# Side-chain recognition between a minibinder and an SMI1/KNR4 family protein

The target, an SMI1/KNR4 family protein from Streptomyces: MNYADTVQDLSPALTALRLLAVDFAQLPAPTERISPIVPKELDLSLHGDLGAFEPWRAALGIAREDIDFHTQGDGQTWVLCADTDYAGARVTLYAYGDVLRRTLTLVGGCHAA

The starting minibinder, 63 residues long: MSLRELRRIFRRKGFEIYAVKRLSKDVFNLAVYDYNEPRYFFARFNRKKATVMASDSFIDKLQ

Backbone model:
Amino acid sequence: MNYADTVQDLSPALTALRLLAVDFAQLPAPTERISPIVPKELDLSLHGDLGAFEPWRAALGIAREDIDFHTQGDGQTWVLCADTDYAGARVTLYAYGDVLRRTLTLVGGCHAA
Amino acid sequence: MSLRELRRIFRRKGFEIYAVKRLSKDVFNLAVYDYNEPRYFFARFNRKKATVMASDSFIDKLQ
Repeated sequence: MNYADTVQDLSPALTALRLLAVDFAQLPAPTERISPIVPKELDLSLHGDLGAFEPWRAALGIAREDIDFHTQGDGQTWVLCADTDYAGARVTLYAYGDVLRRTLTLVGGCHAA
Repeated sequence: MSLRELRRIFRRKGFEIYAVKRLSKDVFNLAVYDYNEPRYFFARFNRKKATVMASDSFIDKLQ
């Protein structure tokens, strides 16, 4: 394991983040995470709106077939996850589920409340 | 309502169910793709009640 001792050691992840900020300045802003434990990894997280996942997936050049759909926590939290190499870092894109605010009744819906 | 019937309803409106996770006997979590305006939605389907719980934006598209 190759921990970062200084900010300079984070350079691969920091460089990737700076390039994303330039190349994709118009895309919805994710939460960005970089850790000294894994200095060559950059995590991008989208919360509350899955609409932002598709433009980021396309920008990063990730095939739709390579998206992982899974649950985490107690099985109630849905996650879309995809990853790729970008500018010398391993970039992982996460999206967490929409807020499920409304219920629609199907079939026979003319009687729905 | 069966999951097969739900897939037909969704497909008529341009949606595809890409992933299903069963939560209980009658309740399913769904990952759904919109071919008309490319994006993903999550939804929760109750087959006994014939209901879909989802975001405001997805429900608006289904109505």

The site has two main parts. Target residues Leu50, Phe53, Ile67, Phe69, Trp78 and Leu80 form a hydrophobic surface, bordered by Asp49, Glu54, Arg64 and Asp98, that receives the binder's first three strands. An extended target segment, Arg101 to Leu106, pairs with the binder's fourth strand and meets its second helix.

All structures and outcomes here come from computational prediction, with no measurement of binding. Each mutant is made from and compared with the working design, the best so far, which is initially the starting sequence.

## 1. K21Y, L23R and L62V

On the binder's first strand, Lys21 rests against target Trp78 and Leu23 grazes Gly75 and Gln76. Leu62, in its second helix, meets target Leu104. With all three replaced, the mutant ranks about the same and is set aside. Tyr21 reaches target Phe69 as well as Trp78, Arg23 stays peripheral and Val62 still meets Leu104, so the interface probably changes little.

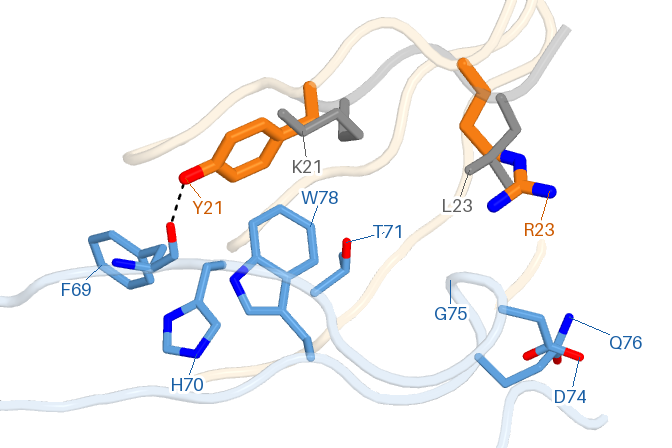
K21Y and L23R near target Phe69, Gly75 and Trp78, with old side chains gray, new ones orange and target residues blue. Throughout, dashed lines are the polar contacts of just the one model drawn; the description keeps to bonds found in a majority of the models.

## 2. Y40F and F41W

Both replacements lie on the binder's third strand, where Tyr40 contacts target Leu50, Phe53, Glu54, Ile67 and Leu80, and Phe41 skims Leu50 and Asp98. Computed binding goes up, and this becomes the working design. Phe40 retains Phe53, Ile67 and Leu80, Trp41 only brushes Leu50, and binder Tyr18 gains a hydrogen bond to the backbone of target Ile67. The sheet may settle more favorably, but neither replacement can be credited alone.

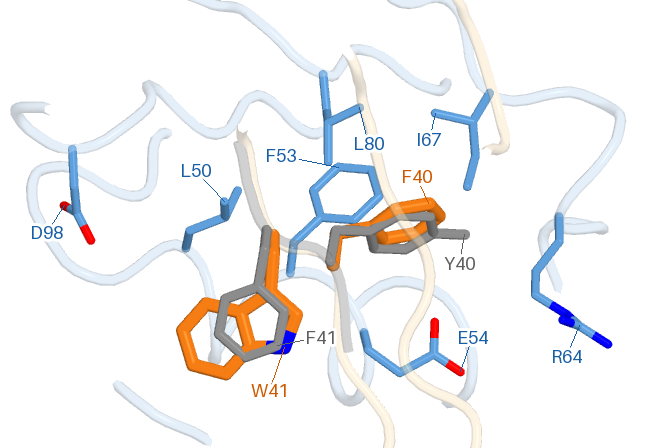
Y40F and F41W with target Leu50, Phe53, Ile67 and Leu80.

## 3. L6I, K21A and R39Q

Leu6, in the binder's first helix, lightly touches target Leu106, while Lys21 grazes Phe69 and third-strand Arg39 lies against target Gly51. This mutant ranks lower. Ile6 sits closer against Leu106, Ala21 just reaches target Thr71, and Gln39 keeps Gly51. The contacts offer no clear cause, though removing two positive charges may matter.

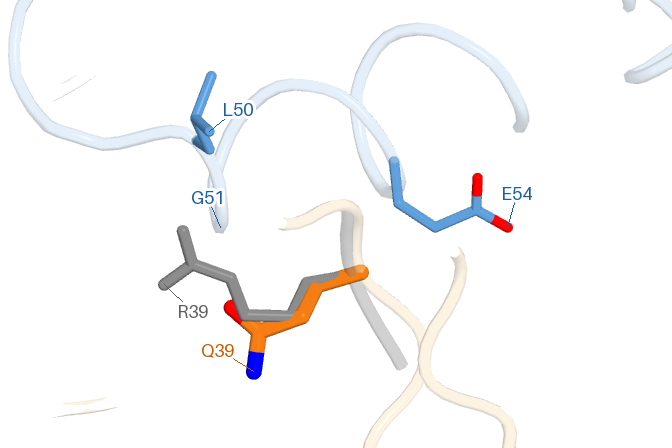
R39Q beside target Leu50, Gly51 and Glu54.

## 4. F40A and M53Q

Binder Phe40 sits among target Phe53, Ile67 and Leu80, and fourth-strand Met53 leans on target Leu100. Predicted affinity decreases sharply when both are replaced. Ala40 contacts only target Leu50, and binder Tyr18 and Tyr33 lose hydrogen bonds. Gln53 keeps Leu100 and adds a hydrogen bond to its backbone, so the hydrophobic space vacated at position 40 is the likelier cause.

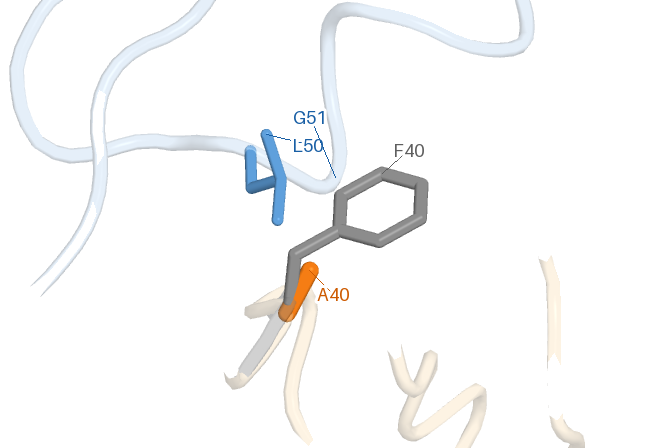
F40A near target Leu50 and Gly51, with the old binder laid onto the new pose.

## 5. Y18E and M53E

Tyr18, on the binder's first strand, lies against target Arg64 and Ile67 and hydrogen-bonds to their backbones, while Met53 contacts Leu100. The mutant is predicted to bind better and is carried forward. Glu18 forms a salt bridge with Arg64, which also gains contacts with binder Tyr35 and Phe40, and Glu53 stays on Leu100. The new charge pair is a plausible source of the gain, although Glu53 may contribute.

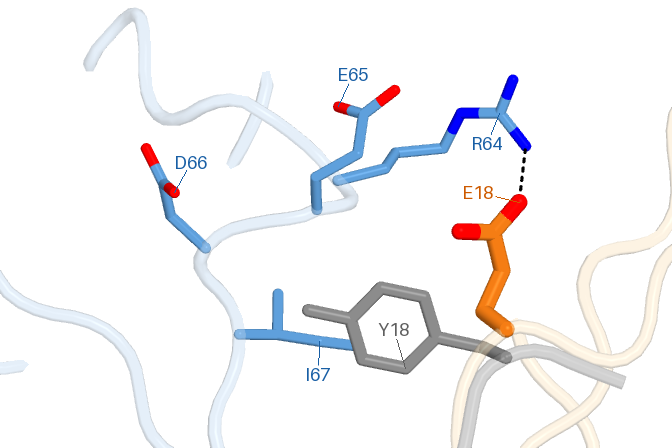
Y18E with target Arg64 and Ile67.

## 6. E18Y and K49E

Binder Glu18, paired with target Arg64, reverts to tyrosine, and Lys49, a binder loop residue grazing target Thr105, becomes glutamate. The result ranks worse. Tyr18 recovers its hydrogen bonds, but Arg64 loses the salt bridge and its packing with binder Tyr35 and Phe40. Since Glu49 remains marginal, this again suggests that an acid suits position 18.

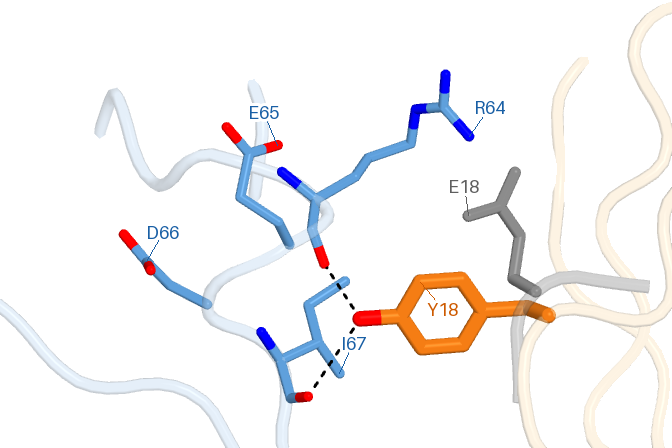
E18Y beside the target segment from Arg64 to Ile67.

## 7. F40Y

A single replacement restores the hydroxyl to binder Phe40, which touches target Phe53, Arg64, Ile67 and Leu80. Computed binding is essentially unchanged, and phenylalanine stays. Tyr40 keeps all three hydrophobic partners, so the ring apparently matters more than the hydroxyl. This hints that Trp41 contributed to the gain in mutant 2.

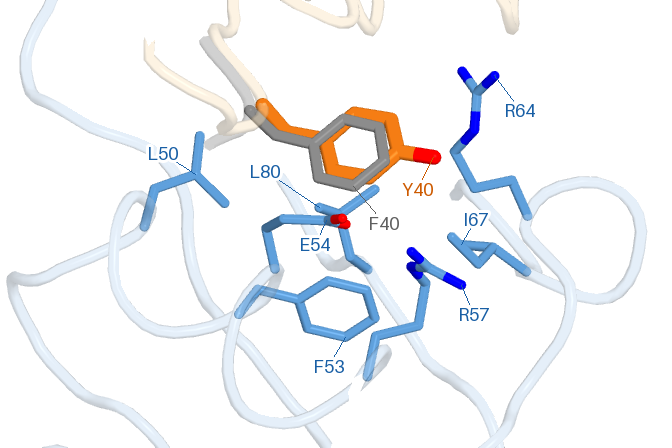
F40Y among target Phe53, Arg64, Ile67 and Leu80.

## 8. P38R and A43F

Pro38 and Ala43, on the binder's third strand, make only glancing contact with target Glu54 and Trp78, respectively. With larger residues at both, computed binding goes down. Arg38 still hardly reaches Glu54, and Phe43 merely brushes target Leu100. The cost may be indirect, since binder Lys21 leaves target Phe69 and binder Gln63 loses its hydrogen bond to Arg102.

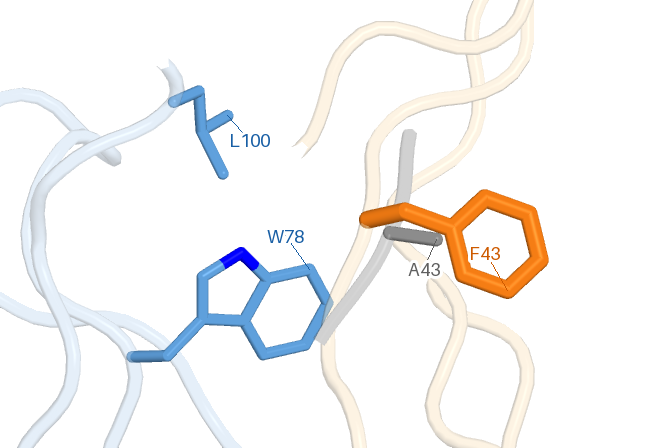
A43F near target Trp78 and Leu100.

## 9. F42A

Phe42, on the binder's third strand, spreads across target Leu50, Phe69, Trp78, Leu80 and Gly97. Cutting it back to alanine gives a mutant that ranks higher and becomes the working design.

Ala42 contacts target Trp78 and Asp98, and its backbone hydrogen-bonds to Asp98. The backbone of binder Leu30 now bonds to Trp78, and Phe40 reaches target Leu50. The large ring, for all its contacts, probably obstructed a closer fit between the two proteins.

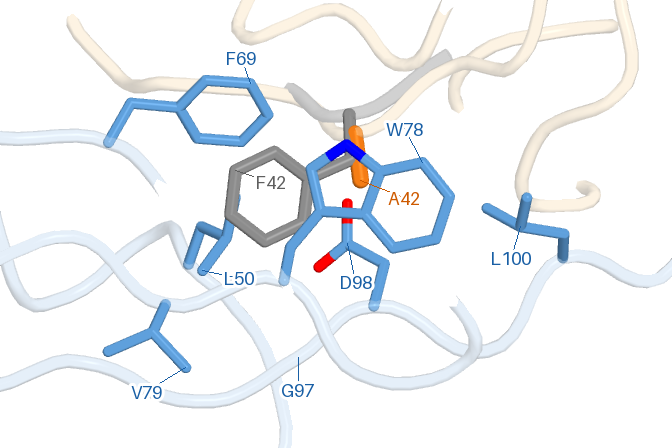
F42A with target Leu50, Phe69, Trp78 and Asp98.

## 10. L30P, R44K and A54G

On the binder's second strand, Leu30 bonds through its backbone to target Trp78. Third-strand Arg44 bonds to the target's Gly75 backbone and touches Trp78 and Leu100, while fourth-strand Ala54 pairs with target Arg101 and Arg102. The triple mutant ranks far worse. It cannot be placed reliably on the target, so its contacts are unknown. Proline lacks a backbone NH and glycine adds flexibility, either of which could disrupt the sheet.

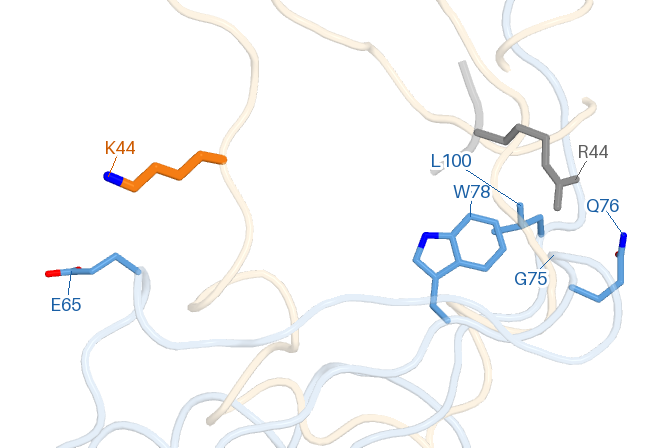
R44K near target Gly75, Trp78 and Leu100, with the mutant laid onto the earlier design's pose.

## 11. P38D, R39Q and E53M

Binder Pro38 skims target Glu54, Arg39 rests on target Gly51 and forms a salt bridge with Asp98, and binder Glu53 touches Leu100. The mutant is predicted to bind much worse. Each new residue keeps the old packing or glancing contact, but the salt bridge disappears, as do hydrogen bonds from binder Asn29 and Leu30. Turning positions 38 and 39 from net positive to negative beside target acids is a likely penalty.

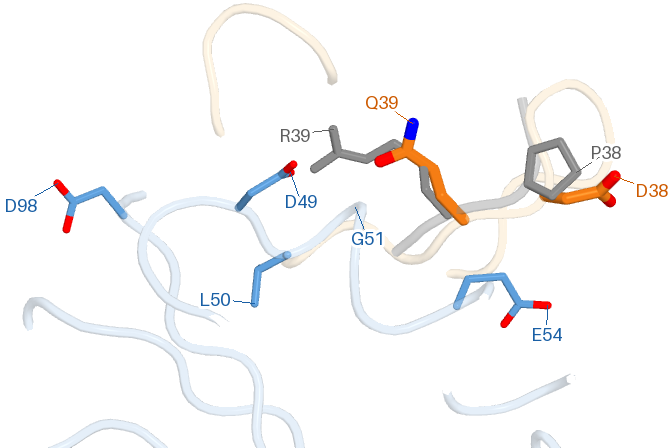
R39Q and P38D near target Asp49, Glu54 and Asp98.

## 12. Y35F

Tyr35, in a binder loop, lies against target Arg64 and hydrogen-bonds to it. Removing the hydroxyl leaves predicted affinity about level, and the working design stands. Phe35 preserves the packing, which suggests that the hydrogen bond adds little.

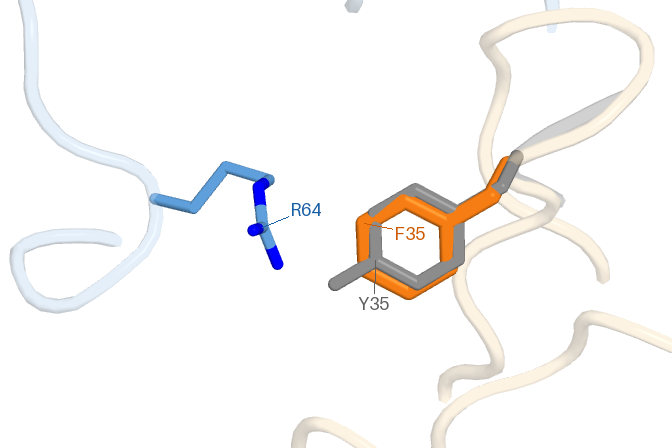
Y35F beside target Arg64.

## 13. N29S, L30V and E53K

Asn29, on the binder's second strand, contacts target Thr71 and Trp78 and bonds to the Gly75 backbone. Its neighbor Leu30 bonds to Trp78, and binder Glu53 meets Leu100. Predicted affinity increases, and all three replacements enter the working design.

Ser29 keeps the Gly75 bond and adds one to Trp78, Val30 retains the backbone bond, and Lys53 stays on Leu100. A small polar side chain beside strand-favoring valine may accommodate Trp78 better, though the individual effects are unresolved.

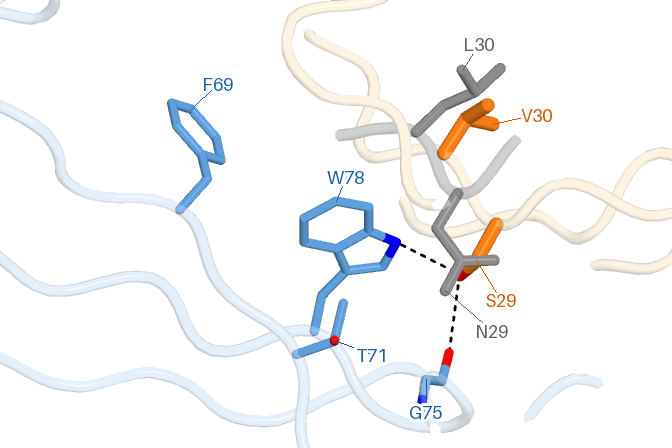
N29S and L30V with target Thr71, Gly75 and Trp78.

## 14. A54E and D56T

Binder Ala54 pairs backbone to backbone with target Arg101 and Arg102. Asp56, in the binder's second helix, touches both and forms a salt bridge with Arg102. Computed binding goes down steeply. The binder shifts, leaving Glu54 grazing target Leu104 and Val107 and Thr56 without a stable partner. Losing strand pairing and a charge pair together probably removes an anchor.

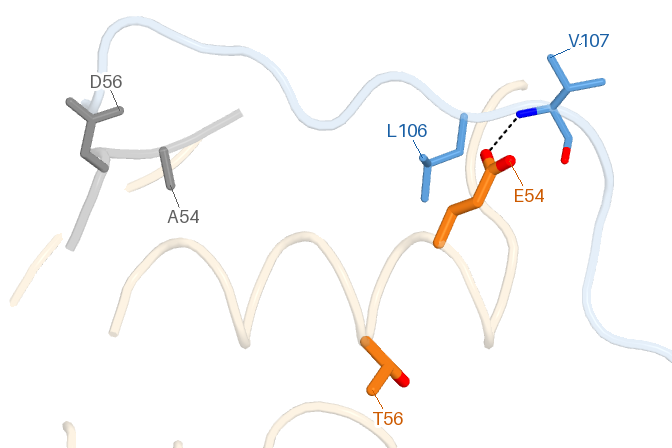
A54E and D56T near target Leu106 and Val107, with the old binder laid onto the new pose.

## 15. E18D, A31L and F40M

Binder Glu18 pairs with target Arg64, second-strand Ala31 touches Phe69 and Trp78, and Phe40 contacts target Leu50, Phe53, Ile67, Phe69 and Leu80. The ranking hardly moves, and the mutant is not kept. Asp18 preserves the salt bridge, Met40 meets only Leu80, and Leu31 covers Ile67 and Phe69. The larger residue at 31 may compensate for packing lost at 40.

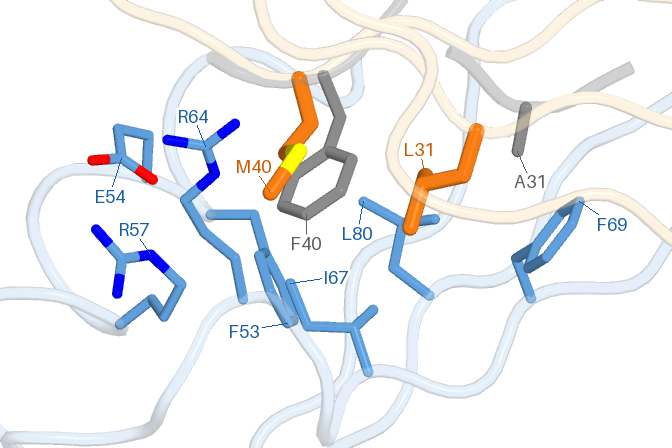
F40M and A31L among target Phe53, Ile67, Phe69 and Leu80.

## 16. A19R and R39Y

Ala19, on the binder's first strand, faces target Phe69 and Trp78. Binder Arg39 lies on target Gly51, its salt bridge now made with Asp49. This mutant is predicted to bind worse. Arg19 keeps both aromatic partners, while Tyr39 hydrogen-bonds to Asp49 and touches target Gly51 and Ala52. A neutral bond may substitute poorly for the charge pair, and binder Tyr35 also loses hold of target Arg64.

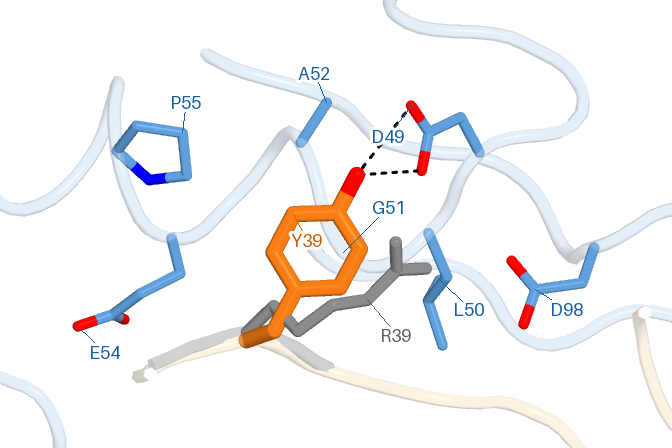
R39Y beside target Asp49, Gly51 and Ala52.

## 17. V20M, R44N and Q63W

In the binder, first-strand Val20 grazes target Trp78, Arg44 bonds to Gln76 and touches Leu100, and terminal Gln63 rests on Leu104 while its backbone bonds to His111. The combination ranks lower. Met20 stays marginal, Asn44 keeps only Leu100, and Trp63 scarcely reaches target Leu104 and Ala112. The hydrogen bonds lost at 44 and 63 could account for the decline.

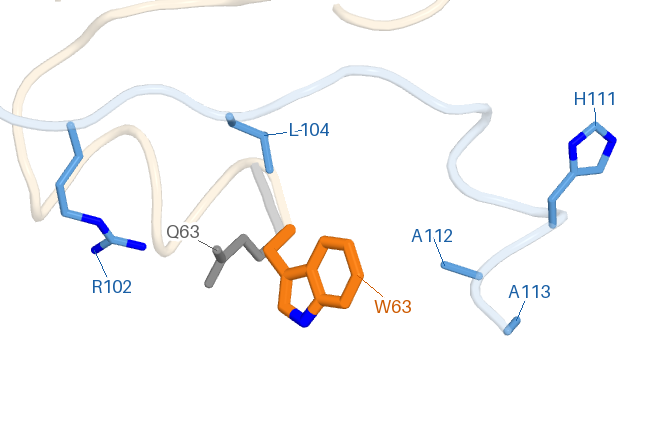
Q63W near target Leu104, His111 and Ala112.

## 18. F40Y

Tyrosine again replaces binder Phe40, which now contacts target Leu50, Phe53, Ile67, Phe69 and Leu80. The mutant ranks about level with the working design, which is retained. Tyr40 has the same partners, supporting the inference that either ring fits.

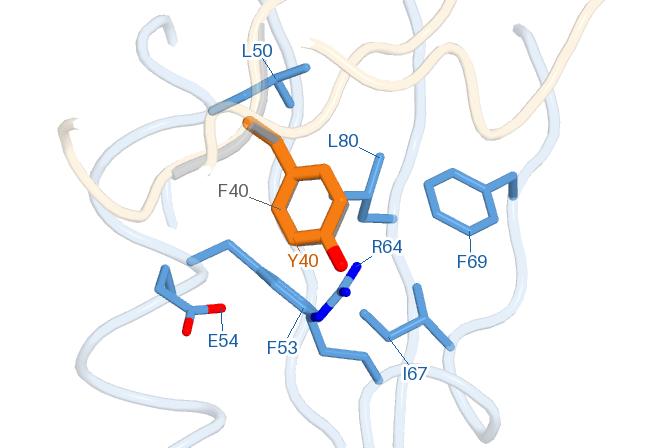
F40Y among target Leu50, Phe53, Ile67, Phe69 and Leu80.

## 19. R39P and I59V

Binder Arg39 pairs with target Asp49 and touches Gly51, while second-helix Ile59 lies against target Arg102 and Leu104. A large decrease in predicted affinity follows. Pro39 keeps only Gly51, and Val59 only Arg102. The missing salt bridge, proline's strain on the strand and reduced helix packing may all contribute.

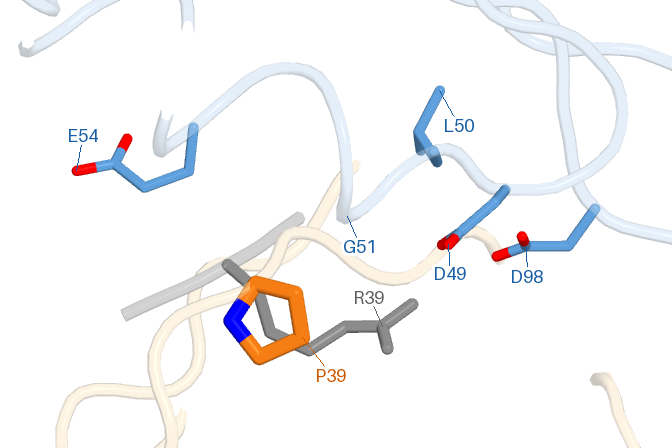
R39P beside target Asp49 and Gly51.

## The resulting design

The best design is mutant 13, which ranks far better than the start and has a confidently predicted interface. It carries Y18E, N29S, L30V, Y40F, F41W, F42A and M53K.

Its sequence: MSLRELRRIFRRKGFEIEAVKRLSKDVFSVAVYDYNEPRFWAARFNRKKATVKASDSFIDKLQ

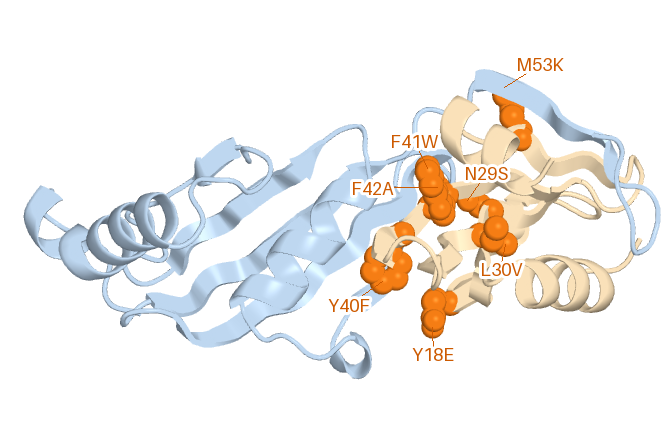
The final complex, with the target pale blue, the binder pale orange and side chains that differ from the start as orange spheres.

## What the target wants from a binder

Over the hydrophobic surface, the predictions favor bulk at binder position 40 and little at 42. Phenylalanine and tyrosine serve about equally at 40, and methionine is tolerated alongside Leu31. Alanine at 42 is the only gain traced to a single replacement. Ser29 and Val30 beside target Trp78 are favored as part of a group, as is Trp41 in its own pair of replacements.

At the rim, they favor complementary charges: an acid at binder position 18 for target Arg64, and arginine at 39 for target Asp49 or Asp98. Every mutant lacking Arg39 ranks lower, although each carries other replacements. Binder position 53 accepts either charge against target Leu100.

Along the target's extended segment, they favor an intact fourth strand with Ala54, supported by binder Asp56 and Ile59 against target Arg102 and Leu104. Judging from combined replacements, the changes to avoid are proline at 30 or 39, alanine at 40, added negative charge around 38 and 39, and disturbance of the anchor at 54 and 56.